# Fitting a minibinder to glycine cleavage system H protein

The binder covered a patch of the glycine cleavage system H protein from Bacillota made of beta strands, their adjoining loops and a short stretch of helix. This surface mixes nonpolar side chains with charged ones, many of them lysines and arginines.

Target sequence: MSQVFACEFPDHLWFDVERDVWIECLPSGTLRIGMTDPAQTRAGKILHVRGRPGKAVKAGKNVATIESAKWVGPFPAPVDGTVVRVNEIVLRDPNMINRDPYGEGWVAELQPGGEWLSPHLIKGADVAAIYREKLQEEGITCMRCAPIEETMSDSDDAL

Starting binder, 64 residues: QTFASPAEFNREAIRLTRRTRRIVRTAGLSDAEAEAELDRWFDTVDRLWDEFPELVPKGDGDVV

Backbone model:
Amino acid sequence: MSQVFACEFPDHLWFDVERDVWIECLPSGTLRIGMTDPAQTRAGKILHVRGRPGKAVKAGKNVATIESAKWVGPFPAPVDGTVVRVNEIVLRDPNMINRDPYGEGWVAELQPGGEWLSPHLIKGADVAAIYREKLQEEGITCMRCAPIEETMSDSDDAL
Amino acid sequence: QTFASPAEFNREAIRLTRRTRRIVRTAGLSDAEAEAELDRWFDTVDRLWDEFPELVPKGDGDVV
Repeated sequence: MSQVFACEFPDHLWFDVERDVWIECLPSGTLRIGMTDPAQTRAGKILHVRGRPGKAVKAGKNVATIESAKWVGPFPAPVDGTVVRVNEIVLRDPNMINRDPYGEGWVAELQPGGEWLSPHLIKGADVAAIYREKLQEEGITCMRCAPIEETMSDSDDAL
Repeated sequence: QTFASPAEFNREAIRLTRRTRRIVRTAGLSDAEAEAELDRWFDTVDRLWDEFPELVPKGDGDVV
């Protein structure tokens, strides 16, 4: 497992560095995708995820909309495919993306229409040098935004 | 609907998302009605990104 500025990059995953999305090819050929450690760090605490099951997408098109404390943004497809599943764990507990971005915090599964591996995807074992330069420019040091203790009356904003 | 930058659009999107969530919570809607209202708002945001690609966060500093 590679680590750059406390950001982790599992060796067995594929990375779309430009879009900050990881891919795991499941035994079925379905592609599980999620936010990278830098992506969840940059976003901050994830509050809501809105997925689009059944949607056919081209690379770069929105698979899910992510709301965090700091922004609302698209979660883009790293390759062409059809969204066949959105993670129910993440829909019920969006902060799972922050706590376990490469495990239970996966966002969606895509069914590719054919060959999906492309030159822009980099295996996690080889990705550290590329991310080092990017993260340095962005000033990112990874952290996992765990749930903050809710001892105050912030529940109205947390809905 | 006129925004100077992706950052300005994003701040407004955050503000309106939170406002919509507060309205839905206080309006006494059922869970299904509440989800439908929030889904409509997010569908609007997604459509605005499709129609106005310049408002999509671009470059690595503005995106997830």

All structures and binding outcomes here are predictions, with no affinity measurements behind them. In each round a script made substitutions in the parent sequence, meaning the best design up to then. The starting binder could not be placed reliably on the target.

## The helices and the trailing loop

Round 1 made R25I in the binder's first helix, and predicted binding was unchanged. Neither version had a dependable position on the target, so there were no contacts to interpret.

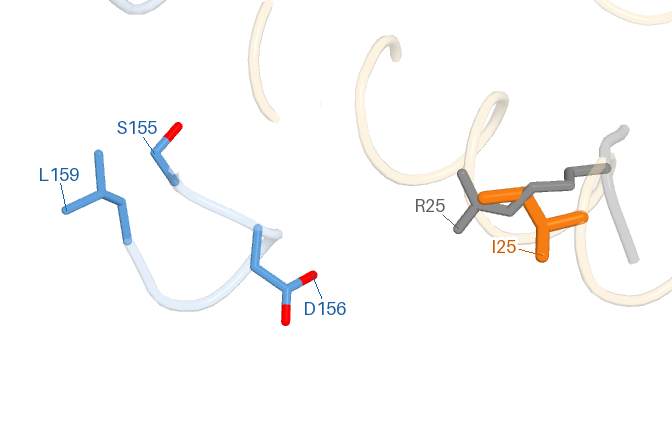
R25I near target S155, D156 and L159, with the old side chain gray, the new one orange and target residues blue. In every panel, a dashed line is a polar contact in that particular model; only those that persist from model to model count as bonds in the text.

Round 2 paired R25E with D60S in the trailing loop and came out level in the prediction. Binder E25 found no lasting partner, while the small S60 rested against target R42 and W71. That brought no net advantage, and the parent sequence stayed.

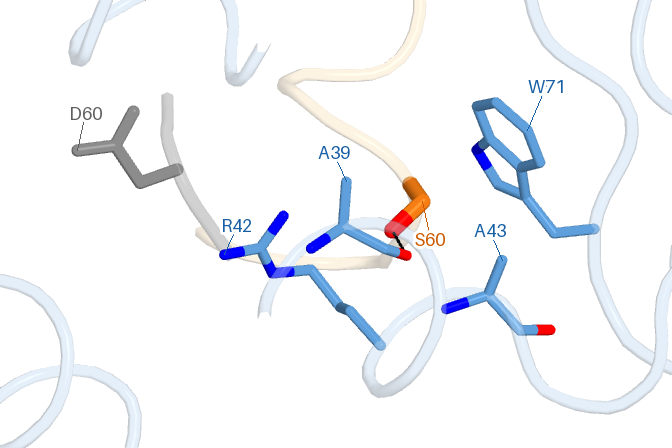
D60S with target R42 and W71, the old binder overlaid on the new pose.

Round 3 tried R21I in the first helix, which also tied by the score. The isoleucine offered a nonpolar surface to target H48, but apparently this was too little to matter, and it was not kept.

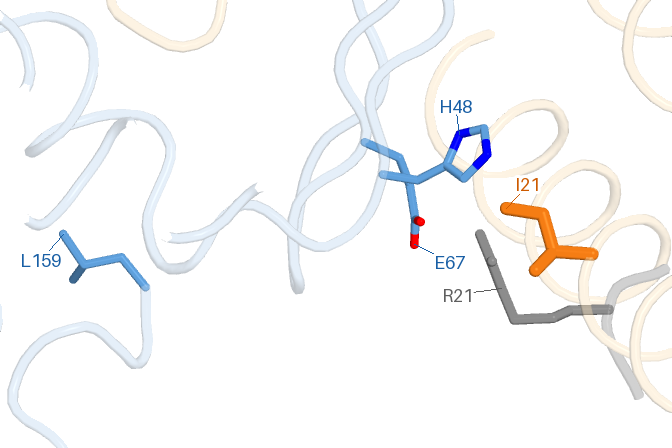
R21I with target H48, E67 and L159.

Round 4 combined I14V in the first helix with D46S in the second, leaving predicted binding about the same. The binder still lacked a reliable placement, and both substitutions were dropped.

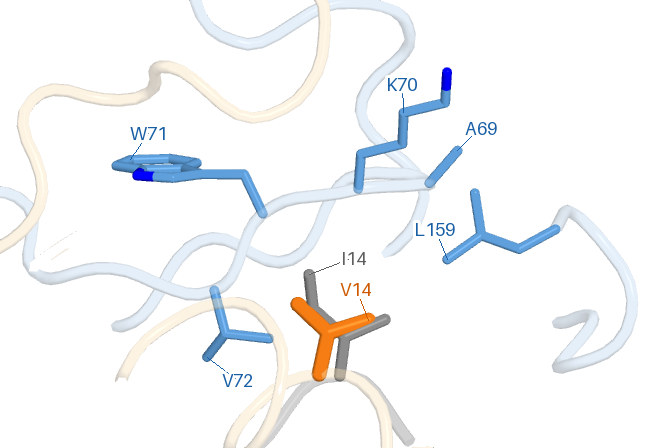
I14V with target K70, W71, V72 and L159.

Round 5 combined I14V with L45 in place of valine in the second helix (V45L), and was predicted to bind more tightly. The previously unplaced binder now set V14 against target W71 and V72, and L45 against V72. Shortening one side chain and lengthening the other may have let both helices meet this hydrophobic patch, though neither substitution was isolated here. Both entered the parent sequence.

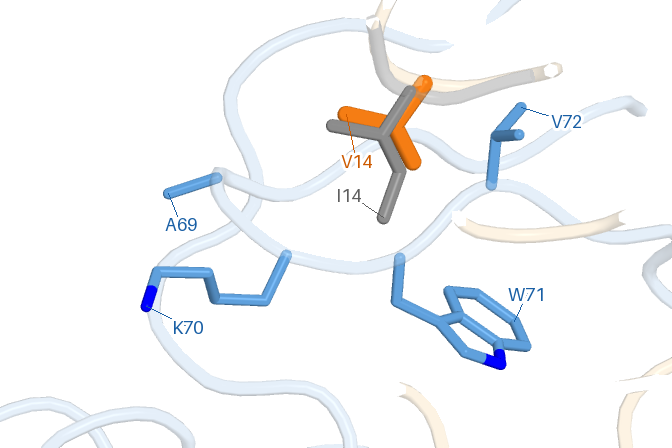
I14V with target A69, K70, W71 and V72.

Round 6 made N10W in the first helix and F42L in the second, giving a far poorer predicted binder. Binder N10 had hydrogen-bonded to the backbone of target V72, and F42 had lain against target R50 and T65. Afterwards no reliable placement remained. Tryptophan cannot reproduce an amide's hydrogen bonding, and leucine lacks a broad aromatic face, so either could have been responsible.

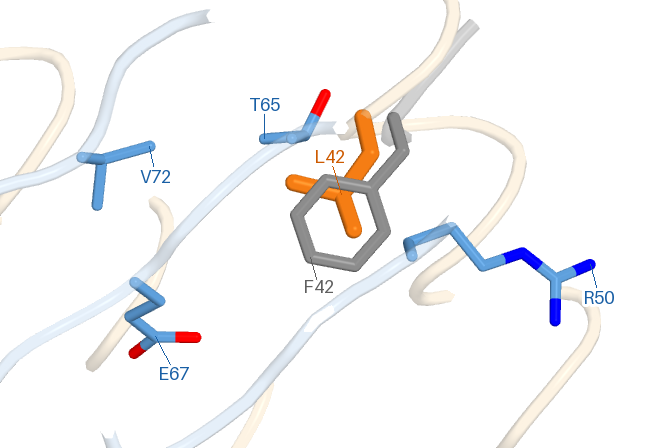
F42L with target R50, T65, E67 and V72.

Round 7 reversed a loop charge with K58D, and the prediction hardly moved. Neither lysine nor aspartate held a consistent contact with the target, which probably explains the indifference. The parent sequence kept K58.

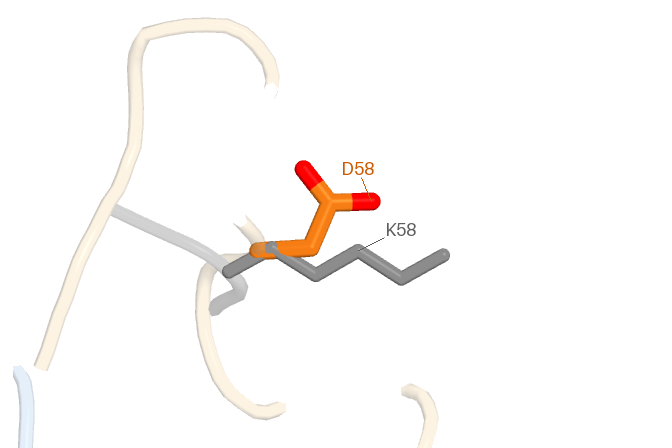
K58D, with no target residue near enough to draw.

Round 8 tried F42Y in the second helix and was equivalent by the score. Tyrosine lay against target R50 and T65 just as phenylalanine had, suggesting that the ring did the work and the hydroxyl added little. F42 stayed.

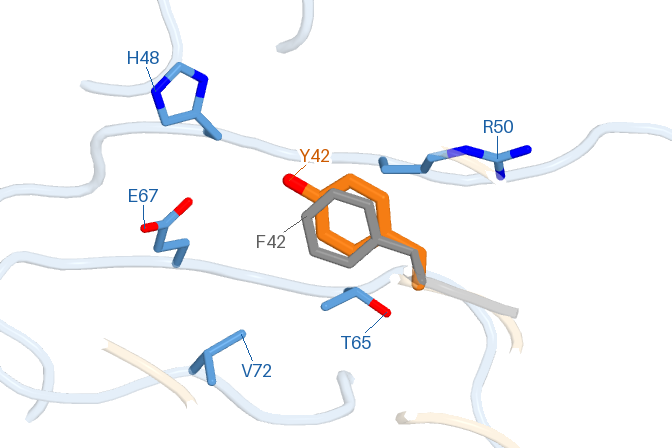
F42Y with target H48, R50 and T65.

## The end of the loop

Round 9 introduced G61P, which was predicted to stabilize the complex. The glycine had only grazed target R42, whereas the proline leaned on target K70. Elsewhere, binder E35 gained a salt bridge and a backbone hydrogen bond with target R50, and binder R22 paired with target D156. Proline restricts the backbone, so it may have steadied the loop as well as adding nonpolar surface. It was carried forward.

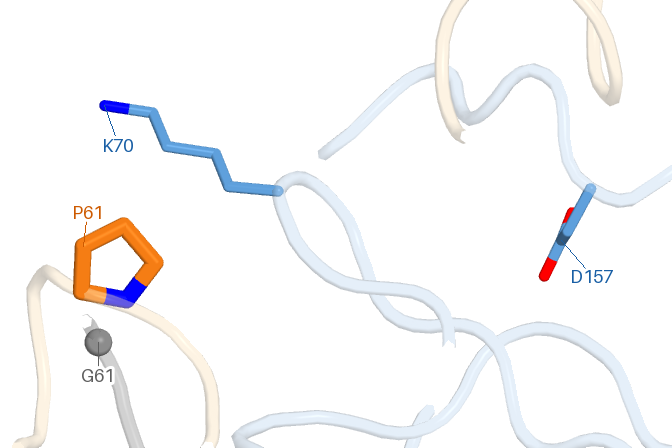
G61P with target K70 and D157.

Round 10 made V63L and came out ahead in the prediction. Valine had sat against target T41 and R42, while the longer leucine brushed lightly over those residues, G44 and I140. Binder T17, R22 and R25 lost their respective contacts with target E67, D156 and L159. The contacts do not readily explain the gain, but L63 joined the parent sequence.

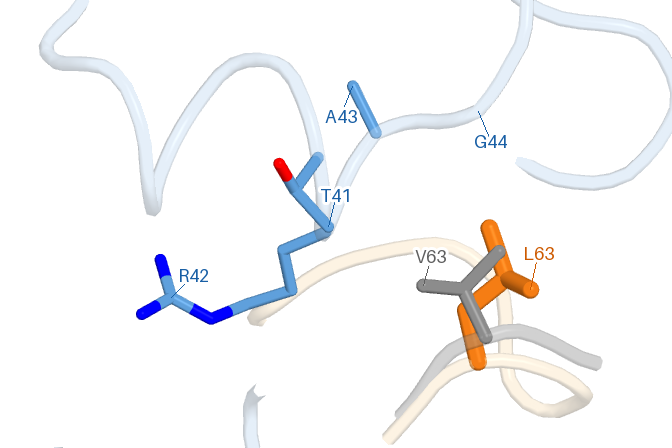
V63L with target T41, R42, A43 and G44.

## The second helix

Round 11 tried W41R and was predicted to bind much more weakly. Neither residue engaged the target consistently, and new contacts from binder T17 to target E67 and binder P57 to target G73 did not compensate. The tryptophan may support the binder's own fold, a job for which a charged, flexible arginine is poorly suited.

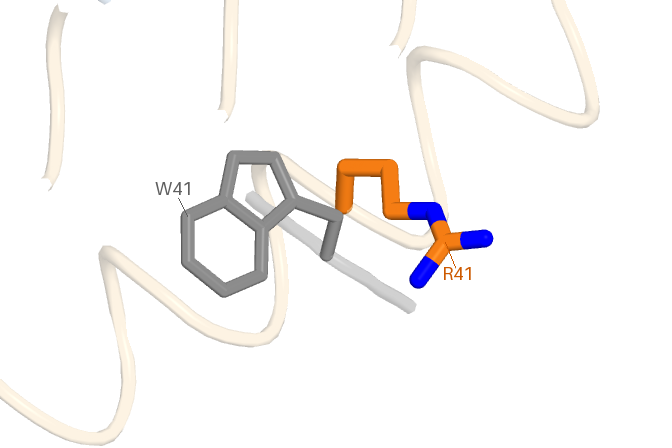
W41R, with no target residue within drawing range.

Round 12 made W41R together with D46S and fell far behind in the prediction. Binder D46 had touched and hydrogen-bonded to target N62, but the variant could no longer be placed with confidence. Since W41R was already very damaging alone, the serine's share is unclear. Neither was retained.

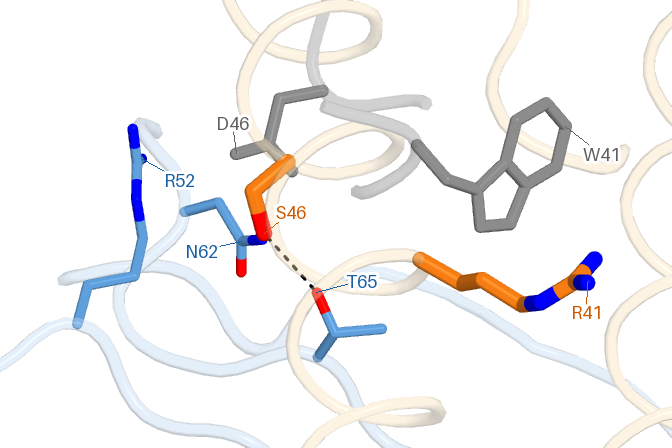
D46S and W41R with target R52, N62 and T65.

## The loop beside target R42 and K70

Round 13 applied K58D to the current parent sequence and was inferior by the score. Both lysine and aspartate skimmed target R42 and W71, but binder L38, D46 and V64 lost their packing against target R50, N62 and R42, respectively. The same substitution had been neutral in round 7, so the intervening loop changes may have made this position more sensitive.

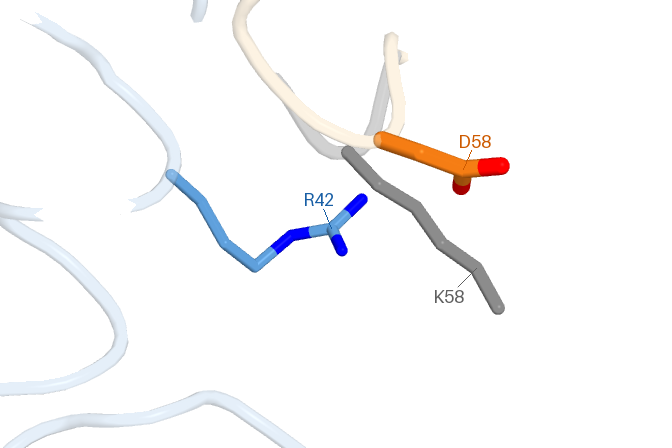
K58D with target R42.

Round 14 enlarged the binder's terminal residue with V64W, which was predicted to destabilize the complex. Valine had nestled against target R42, while tryptophan found no stable partner, and binder P61 came away from target K70. Gains elsewhere, including a salt bridge from binder R22 to target D156, did not offset this. The indole was perhaps too bulky for the valine's place.

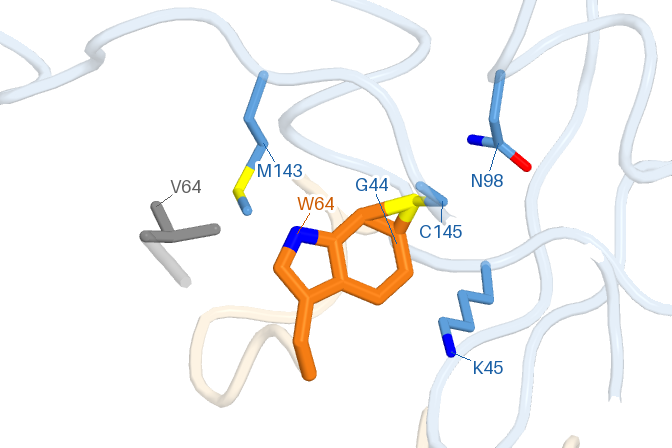
V64W with target G44, K45, N98, M143 and C145, the old binder overlaid on the new pose.

Round 15 made D62R, producing a much poorer predicted binder. The aspartate's salt bridge to target K70 disappeared, and arginine made no lasting contact in its place. Binder N10 also lost its hydrogen bond to the backbone of target K70, and binder D60 its backbone bond to target R42. A positive charge here was probably repelled by the lysine, unsettling the neighboring contacts.

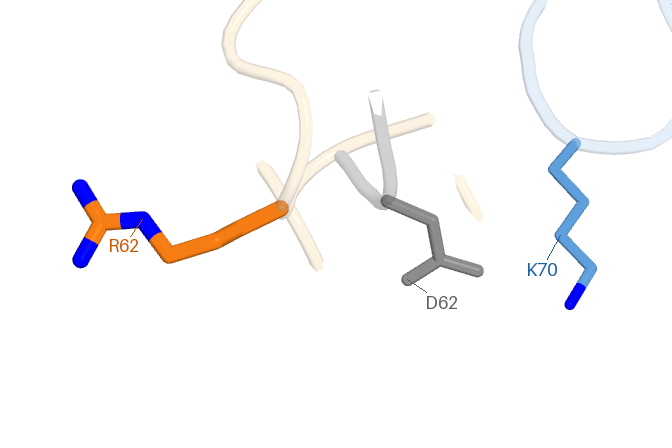
D62R with target K70.

## Around target W71 and V72

Round 16 restored the first helix's original isoleucine with V14I and came out behind in the prediction. Like valine, it met target W71 and V72, and it also reached K70, but binder N10 no longer lay against W71. This isolated a benefit of valine in this parent sequence, perhaps because the extra carbon crowded the site. Round 4 suggests that the benefit depended on the surrounding sequence.

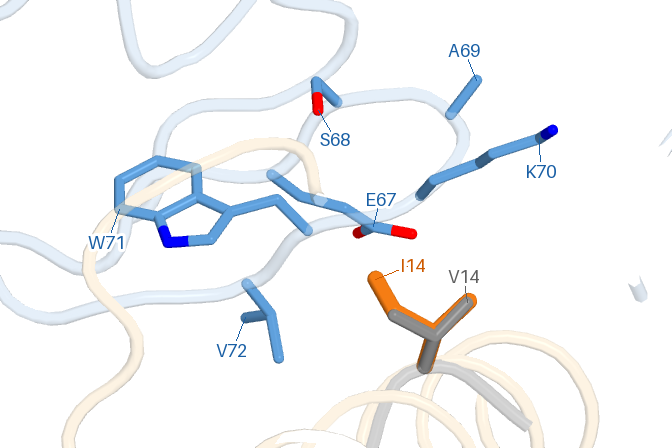
V14I with target K70, W71 and V72, the old binder overlaid on the new pose.

Round 17 put D60Y in the loop and was predicted to destabilize the complex severely. Aspartate had rested on target K70 while its backbone hydrogen-bonded to that of target R42. Tyrosine instead spread over target M35, A39, R42, A43 and W71, and the binder shifted. Binder E35 lost its bonds to target R50, and binder N10 its bond to the target K70 backbone. Accommodating the ring seems to have cost more than the added packing returned.

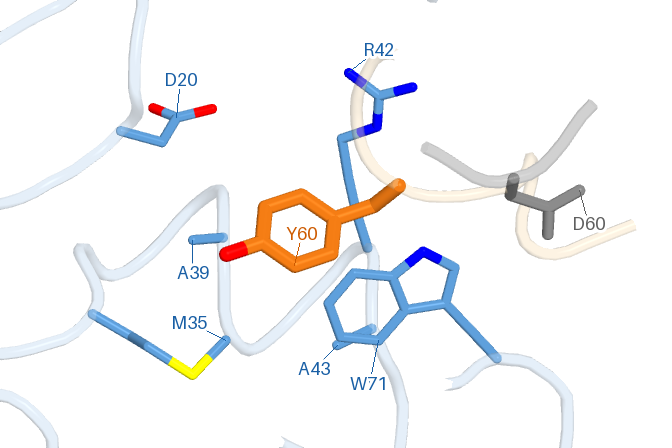
D60Y with target M35, A39, R42, A43 and W71, the old binder overlaid on the new pose.

Round 18 tried L45Y in the second helix and was far inferior by the score. Leucine had lightly touched target V72, whereas tyrosine held no contact. Binder N10 lost its hold on target K70 and W71, and binder E35 its backbone hydrogen bond with target R50. The space probably suited a medium aliphatic side chain better than a large ring with a polar tip.

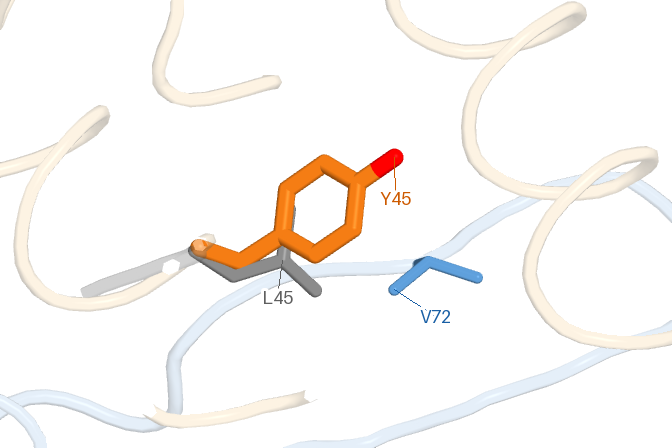
L45Y with target V72.

## The interface as a whole

The best design was the parent sequence established in round 10. It carried I14V, V45L, G61P and V63L, had a confidently modelled interface, and was predicted to bind far more tightly than the start.

Final sequence: QTFASPAEFNREAVRLTRRTRRIVRTAGLSDAEAEAELDRWFDTLDRLWDEFPELVPKGDPDLV

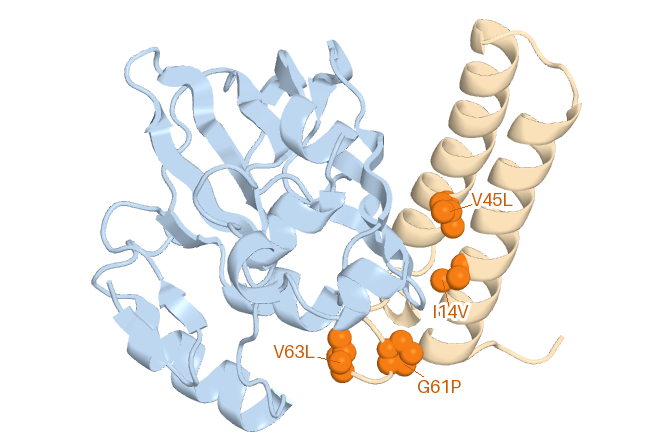
The final complex, with the target pale blue, the binder pale orange and side chains that differ from the start as orange spheres.

On the binder's first helix, the predictions favor a compact V14 against target W71 and V72, alongside an N10 that bonds to the target backbone. On the second, they favor leucine at 45 and accept phenylalanine or tyrosine at 42. Binder W49 covered target T65 and V72 through P74, and acidic E35, D39, D43 and D50 paired with target R50, R52 and K61, although these binder positions were never varied.

In the loop, the predictions favor proline at 61 and a negative charge at 62 beside target K70, followed by leucine at 63 and a modest valine at 64 near target R42. They also favor keeping binder W41 and K58, despite little direct contact. They argue against charge reversals at 58 or 62 and bulky aromatics at 45, 60 or 64, even where a larger side chain touches more of the target.